Designing an antibody Fv against a rhodanese-like domain

How does an antibody grip a surface that is both oily and charged? This site, on a rhodanese-like domain-containing protein from Elusimicrobia bacterium UBA7019, mixes aromatic and aliphatic side chains with glutamates across helices and loops. A binder must cover the nonpolar parts without stranding polar groups away from water.

Target sequence: MVKEISAQDFVKLDKTKITIIDMREETEYSDSHFEGSINIPVSKFWAGIDSIPKGKAVYVFCNSGYFSEEMVILLEERGYDATNVLGGYKEIKNFMI

Starting design: VH: EVQLVESGGGLVKPGGSLKLSCAASGFSVGSFRMSWVRQSPEKRLEWVAEVSSSNGKKYYPDTLTGRFTISRDNAKNTLYLEMTSLRSEDTAMYYCASELLGREYWGQGTLVTVSA VL: DIVMTQSPSSLAVSVGEKVTMSCRSSQSVYDEDEGKNFLAWFQQKPGQSPKMLIYWADKLDSGVPDRFTGSGSGTDFTLTISSVQAEDLAVYYCKQDLGGHTFGGGTKLEIK

All structures and outcomes here are computed, and no experiment supports them. Numbering runs sequentially along each chain. Residues marked VH or VL are the antibody's, and the rest are the target's. Each design is compared with the parent sequence, meaning the best so far.

1. Q: What happens when VH Ser28, in CDR-H1, is mutated to Glu?

A: The design ranks about the same. Serine hydrogen-bonds to target Glu77 through both side chain and backbone. Glutamate loses these bonds and rests against Glu77, acid beside acid. That looks unfavorable, so the contacts do not explain the tie. The parent sequence stays.

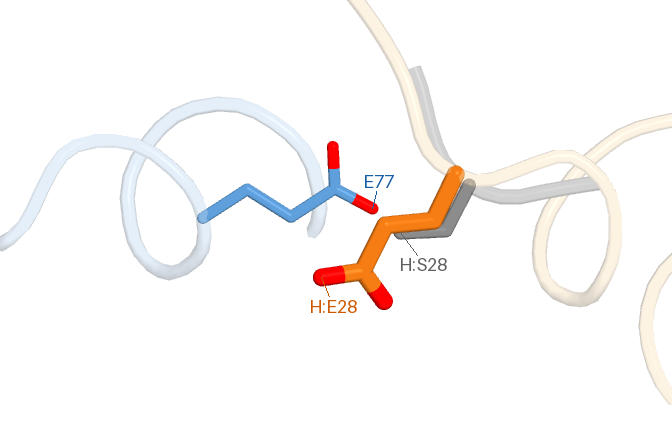
VH Ser28 to Glu beside target Glu77, with the old side chain gray, the new one orange and the target's residues blue. Only one of the repeated predictions is pictured each time, with dashes for its possible hydrogen bonds; the text counts only contacts that most of the models share.

2. Q: What about VL Asp31 to Phe, in CDR-L1?

A: This design is predicted to bind far better. Aspartate has no lasting contact with the target, whereas phenylalanine lies against Tyr66. VL Phe38 also reaches Tyr66, and VH Arg103 meets Trp46. Covering an aromatic ring with another probably buries nonpolar surface that the acid left unused. This becomes the parent sequence.

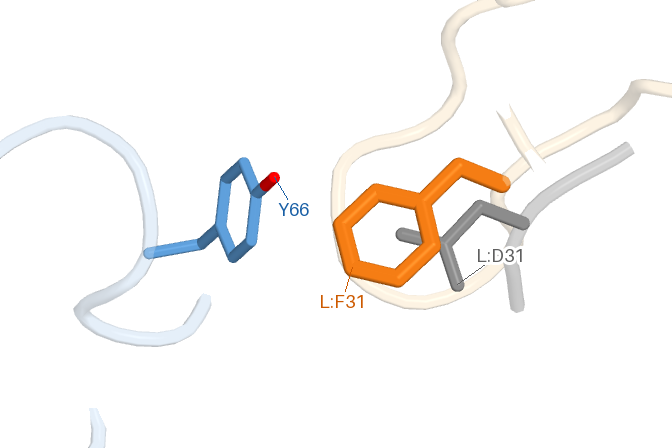
VL Asp31 to Phe with target Tyr66.

3. Q: How does the design fare with VH Ser28 to Asp?

A: Its rank is essentially unchanged. Aspartate trades serine's side-chain hydrogen bond to Glu77 for a backbone one and brings a negative charge close by, while VH Leu100 gains contact with Phe45. The position seems tolerant of either acid, but neither is kept.

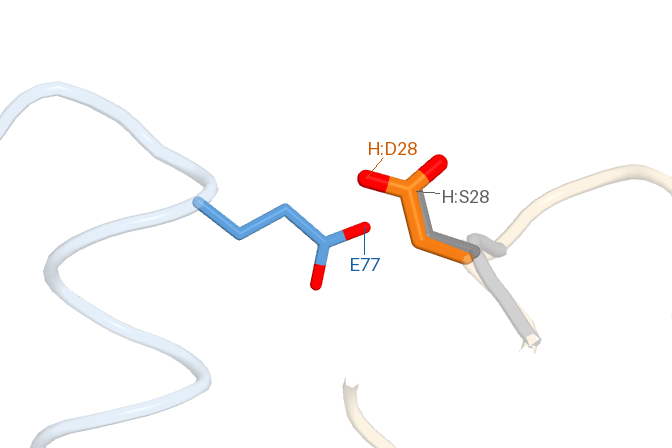
VH Ser28 to Asp with target Glu77.

4. Q: What does VH Leu101 to Phe do in CDR-H3?

A: It ranks better. Leucine sits among Met23, Val42, Phe45, Phe67 and Glu70. Phenylalanine keeps these neighbors and adds Met71, though the backbone hydrogen bond to Glu70 goes. Elsewhere, VH Arg103 loses Ser43 and Trp46, and the VL Glu32 backbone bonds to Lys90. The larger ring plausibly fills this hydrophobic pocket more completely, and it is carried forward.

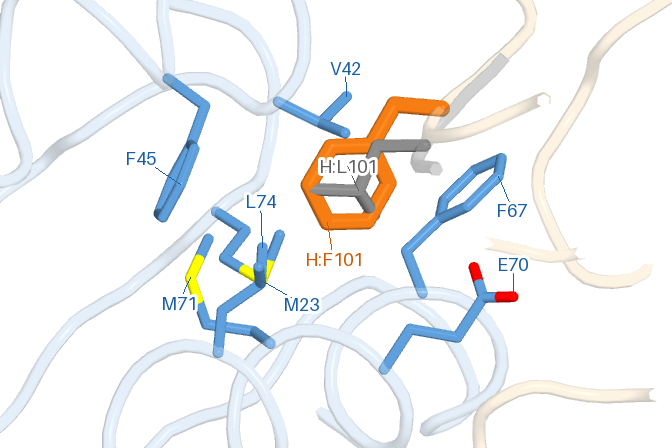
VH Leu101 to Phe among target Met23, Val42, Phe45, Phe67, Glu70, Met71 and Leu74.

5. Q: Suppose CDR-H1 takes both VH Ser31 to Arg and VH Phe32 to Arg?

A: Predicted binding stays level. VH Arg31 lies along Ile73 and Glu77, replacing serine's hydrogen bond to Glu77. VH Arg32 only grazes Trp46, where phenylalanine made firm contact. VH Ser54 gains a hydrogen bond to Glu69, and VH Arg103 one to the Ser43 backbone. Despite the nearby acid, neither new arginine forms a salt bridge. The pair is dropped.

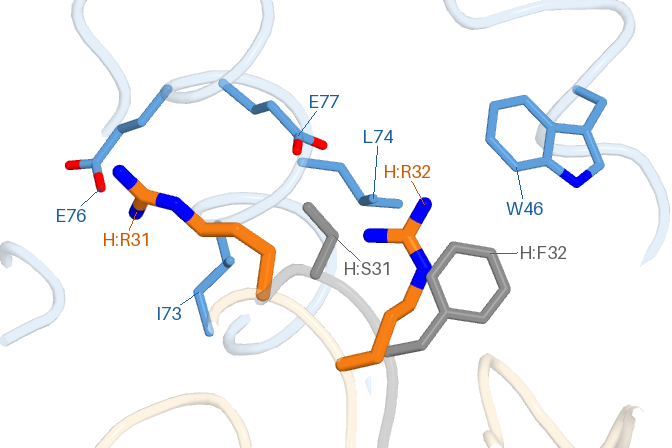
VH Ser31 to Arg and VH Phe32 to Arg near target Trp46, Ile73, Leu74 and Glu77.

6. Q: And VL Gly35 to Asp, in CDR-L1?

A: The ranking hardly moves. Neither residue holds a contact with the target, so the new charge presumably faces water. The parent sequence stands.

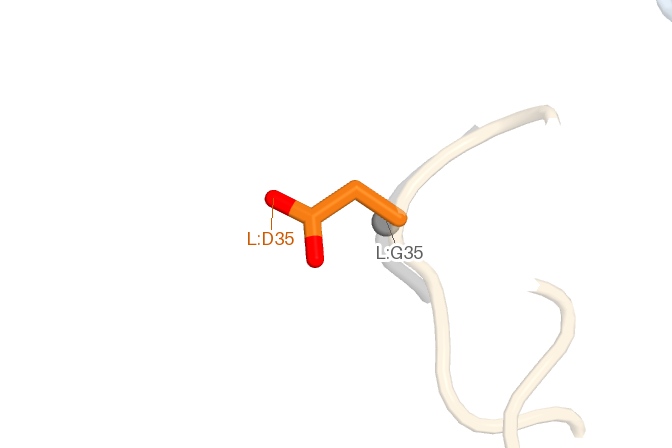
VL Gly35 to Asp, with no target residue near enough to draw.

7. Q: What follows from VH Ser53 to Asn with VH Ser54 to Gly, in CDR-H2?

A: The pair is predicted to bind better. Asparagine preserves serine's hydrogen bond to Glu70 and also reaches Ile73. Glycine gives up contact with Glu69 and just brushes Ile73. VH Arg103 bonds to the Ser43 backbone and VH Tyr105 to Trp46, while VL Glu32 releases Lys90. The loop may settle better against the helix, but neither mutation can be credited alone. Both enter the parent sequence.

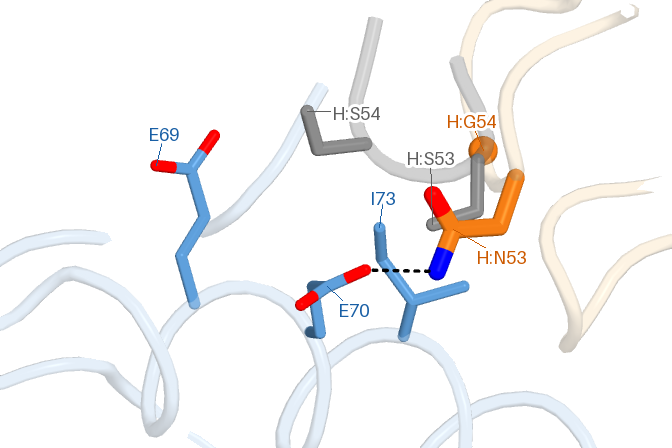
VH Ser53 to Asn and VH Ser54 to Gly with target Glu69, Glu70 and Ile73.

8. Q: In this background, what does VL Gly35 to Asp do?

A: It ranks alongside the parent sequence. The position still makes no stable contact, and although VH Tyr105 loses its hydrogen bond to Trp46, no clear cost appears. Glycine stays.

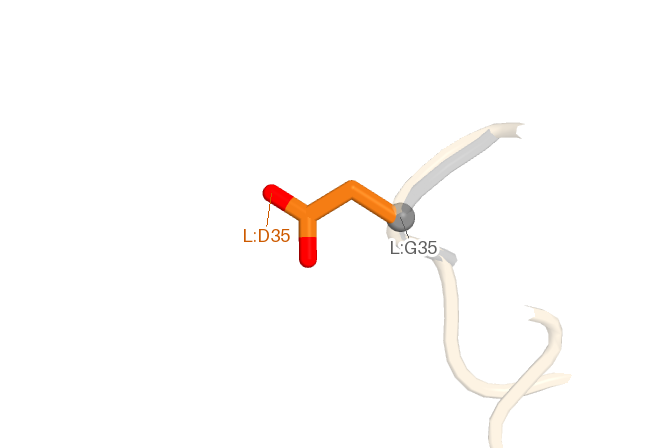
VL Gly35 to Asp, with no target residue in drawing range.

9. Q: What if VH Ser31 to Thr accompanies VL Gly35 to Asp?

A: No real change in binding is predicted. Threonine keeps serine's contact with Leu74 and adds Ile73, but touches Glu77 without a hydrogen bond. VL Asp35 remains off the target. VH Val2 meets Trp46 and the VL Glu32 backbone regains Lys90, to no evident benefit. Neither mutation is retained.

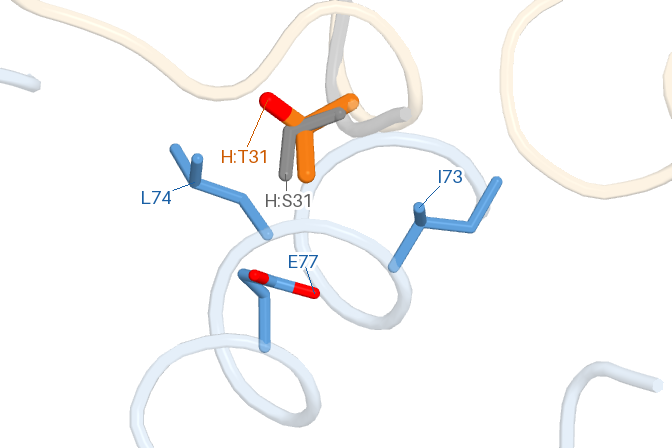
VH Ser31 to Thr with target Ile73, Leu74 and Glu77.

10. Q: Does VL Ala57 to Gly, in CDR-L2, make a difference?

A: The two sequences rank about equally. This position has no persistent target contact before or after, so removing the methyl group probably leaves the interface undisturbed. Alanine remains.

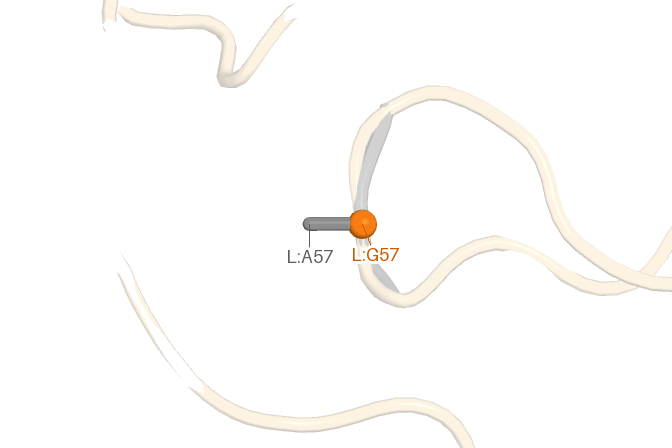
VL Ala57 to Gly, with no target residue close enough to show.

11. Q: What does VH Ser31 to Thr do alone?

A: The result is a tie in rank. Threonine again lies against Ile73, Leu74 and Glu77 without serine's hydrogen bond. Its extra methyl group may repay in nonpolar contact what the bond supplied. Serine is kept.

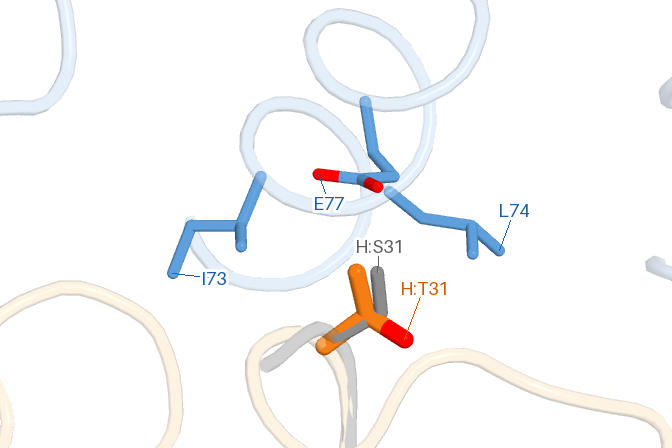
VH Ser31 to Thr beside target Ile73, Leu74 and Glu77.

12. Q: How about VL Asp33 to Glu, in CDR-L1?

A: Predicted binding is much the same. Both residues hydrogen-bond to Lys90 through their backbone, which likely explains why side-chain length matters little. The parent sequence is unchanged.

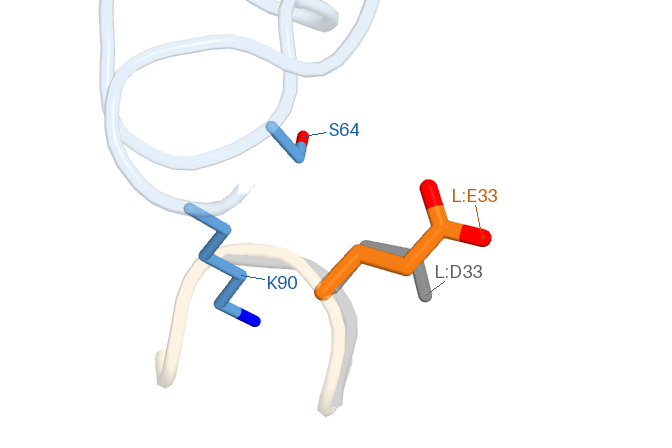
VL Asp33 to Glu near target Ser64 and Lys90.

13. Q: What comes of VH Arg103 to Lys, in CDR-H3?

A: It ranks neither better nor worse. Lysine keeps the positive charge but only skims Ser43, losing arginine's hydrogen bond to that backbone. This bond comes and goes between designs and appears to contribute little. Arginine stays.

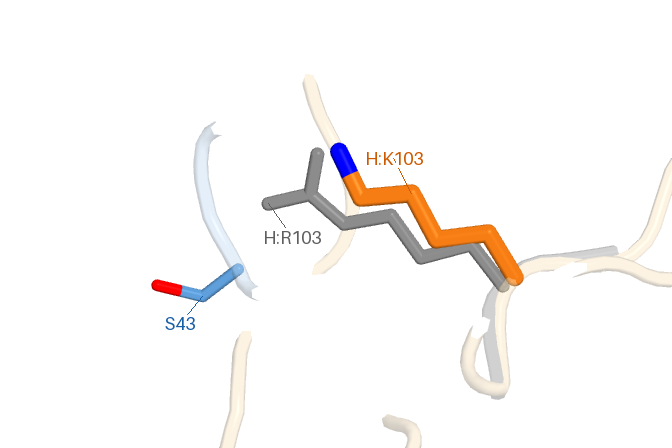
VH Arg103 to Lys with target Ser43.

14. Q: What is the effect of VL Phe38 to Tyr, in CDR-L1?

A: The design is predicted to bind far worse. Phenylalanine rests against Phe67, while tyrosine makes only glancing contact with Phe67 and Tyr66. The added hydroxyl may lack room or a hydrogen-bonding partner, pushing the rings apart. The mutation is discarded.

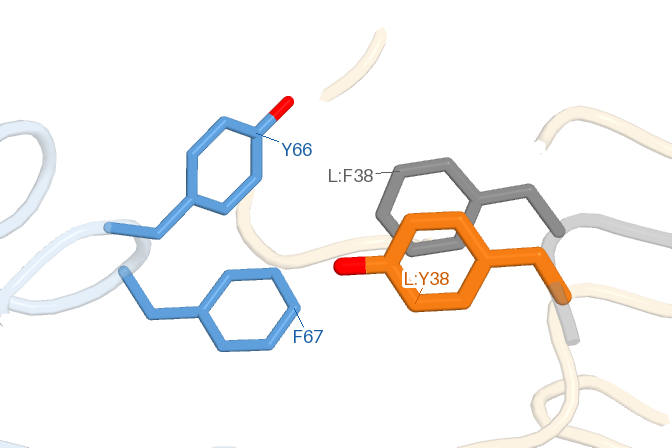
VL Phe38 to Tyr with target Tyr66 and Phe67.

15. Q: Where does VH Tyr105 to His, in CDR-H3, leave the design?

A: At about the same rank. Tyrosine hydrogen-bonds to Trp46, and the shorter histidine loses steady touch with the target. As design 8 suggests, this bond seems dispensable. The parent sequence keeps tyrosine.

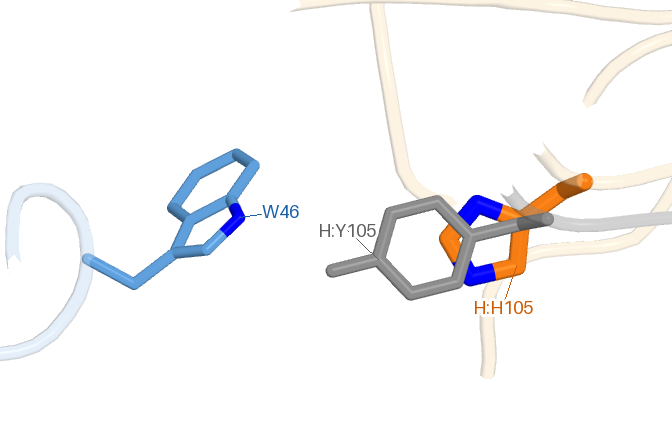
VH Tyr105 to His with target Trp46.

16. Q: And VH Phe32 to Tyr, in CDR-H1?

A: Binding is predicted to hold steady. Either ring lies against Trp46. VH Asn53 adds close contact with Glu70, and VH Tyr105 loses its bond to Trp46. Unlike at VL position 38, the hydroxyl seems to be accommodated, though it is not carried forward.

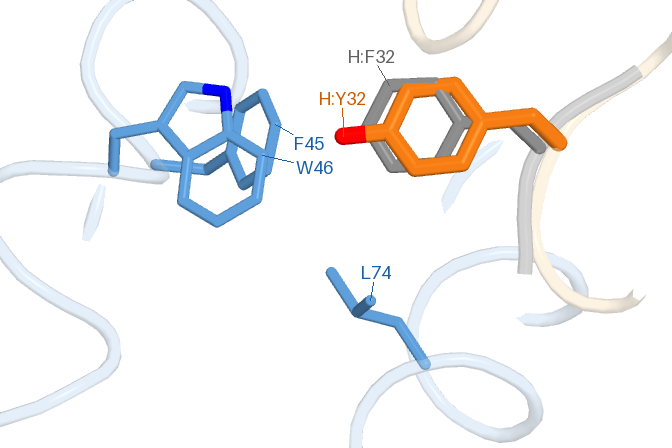
VH Phe32 to Tyr near target Phe45, Trp46 and Leu74.

17. Q: What results from VH Ser31 to Thr with VL Asp97 to Thr, in CDR-L3?

A: The rank stays about level. VH Thr31 again exchanges the Glu77 hydrogen bond for contact along the helix. VL position 97 does not engage the target with either side chain, so losing its charge seems immaterial. Neither mutation is adopted.

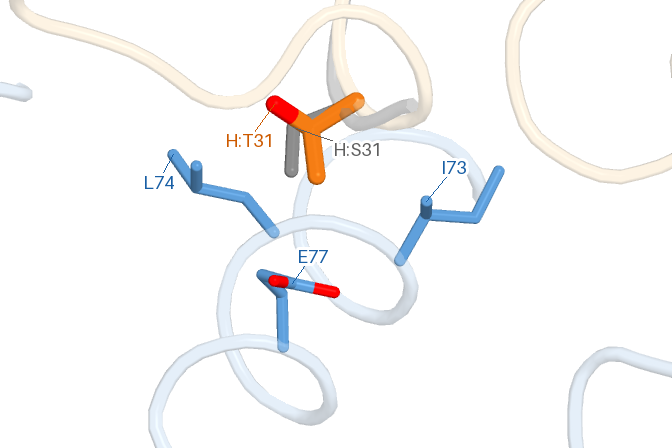
VH Ser31 to Thr against target Ile73, Leu74 and Glu77.

The best overall is design 7, which carries VL Asp31 to Phe, VH Leu101 to Phe, VH Ser53 to Asn and VH Ser54 to Gly. It ranks far better than the start, and its interface is predicted with confidence.

Final design: VH: EVQLVESGGGLVKPGGSLKLSCAASGFSVGSFRMSWVRQSPEKRLEWVAEVSNGNGKKYYPDTLTGRFTISRDNAKNTLYLEMTSLRSEDTAMYYCASELFGREYWGQGTLVTVSA VL: DIVMTQSPSSLAVSVGEKVTMSCRSSQSVYFEDEGKNFLAWFQQKPGQSPKMLIYWADKLDSGVPDRFTGSGSGTDFTLTISSVQAEDLAVYYCKQDLGGHTFGGGTKLEIK

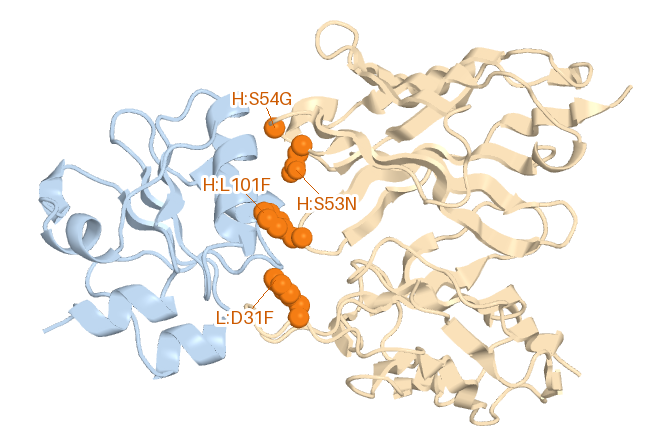
The whole final complex, with the target pale blue, the binder pale orange and side chains that differ from the start as orange spheres.

So what does this target want? The predictions favor aromatic rings on its nonpolar surfaces: VL Phe31 against Tyr66, VL Phe38 against Phe67, and VH Phe101 in the pocket lined by Met23, Val42, Phe45, Phe67 and Met71. They also favor VH Asn53 and VH Gly54 together, beside Glu70 and Ile73.

Other modelled contacts are never tested by mutation. VL Trp56 covers Val42 and Phe67, VL Glu34 hydrogen-bonds to Ser64, and VH Arg33 forms a salt bridge with Glu70.

The clearest thing to avoid is a hydroxyl on the ring at VL position 38. Adding charge near Glu77 or changing residues that miss the target brings no predicted gain, and the hydrogen bonds from VH positions 28, 31, 103 and 105 appear individually expendable. Above all, the predictions favor a close fit of nonpolar rings around Tyr66, Phe67 and the neighboring pocket.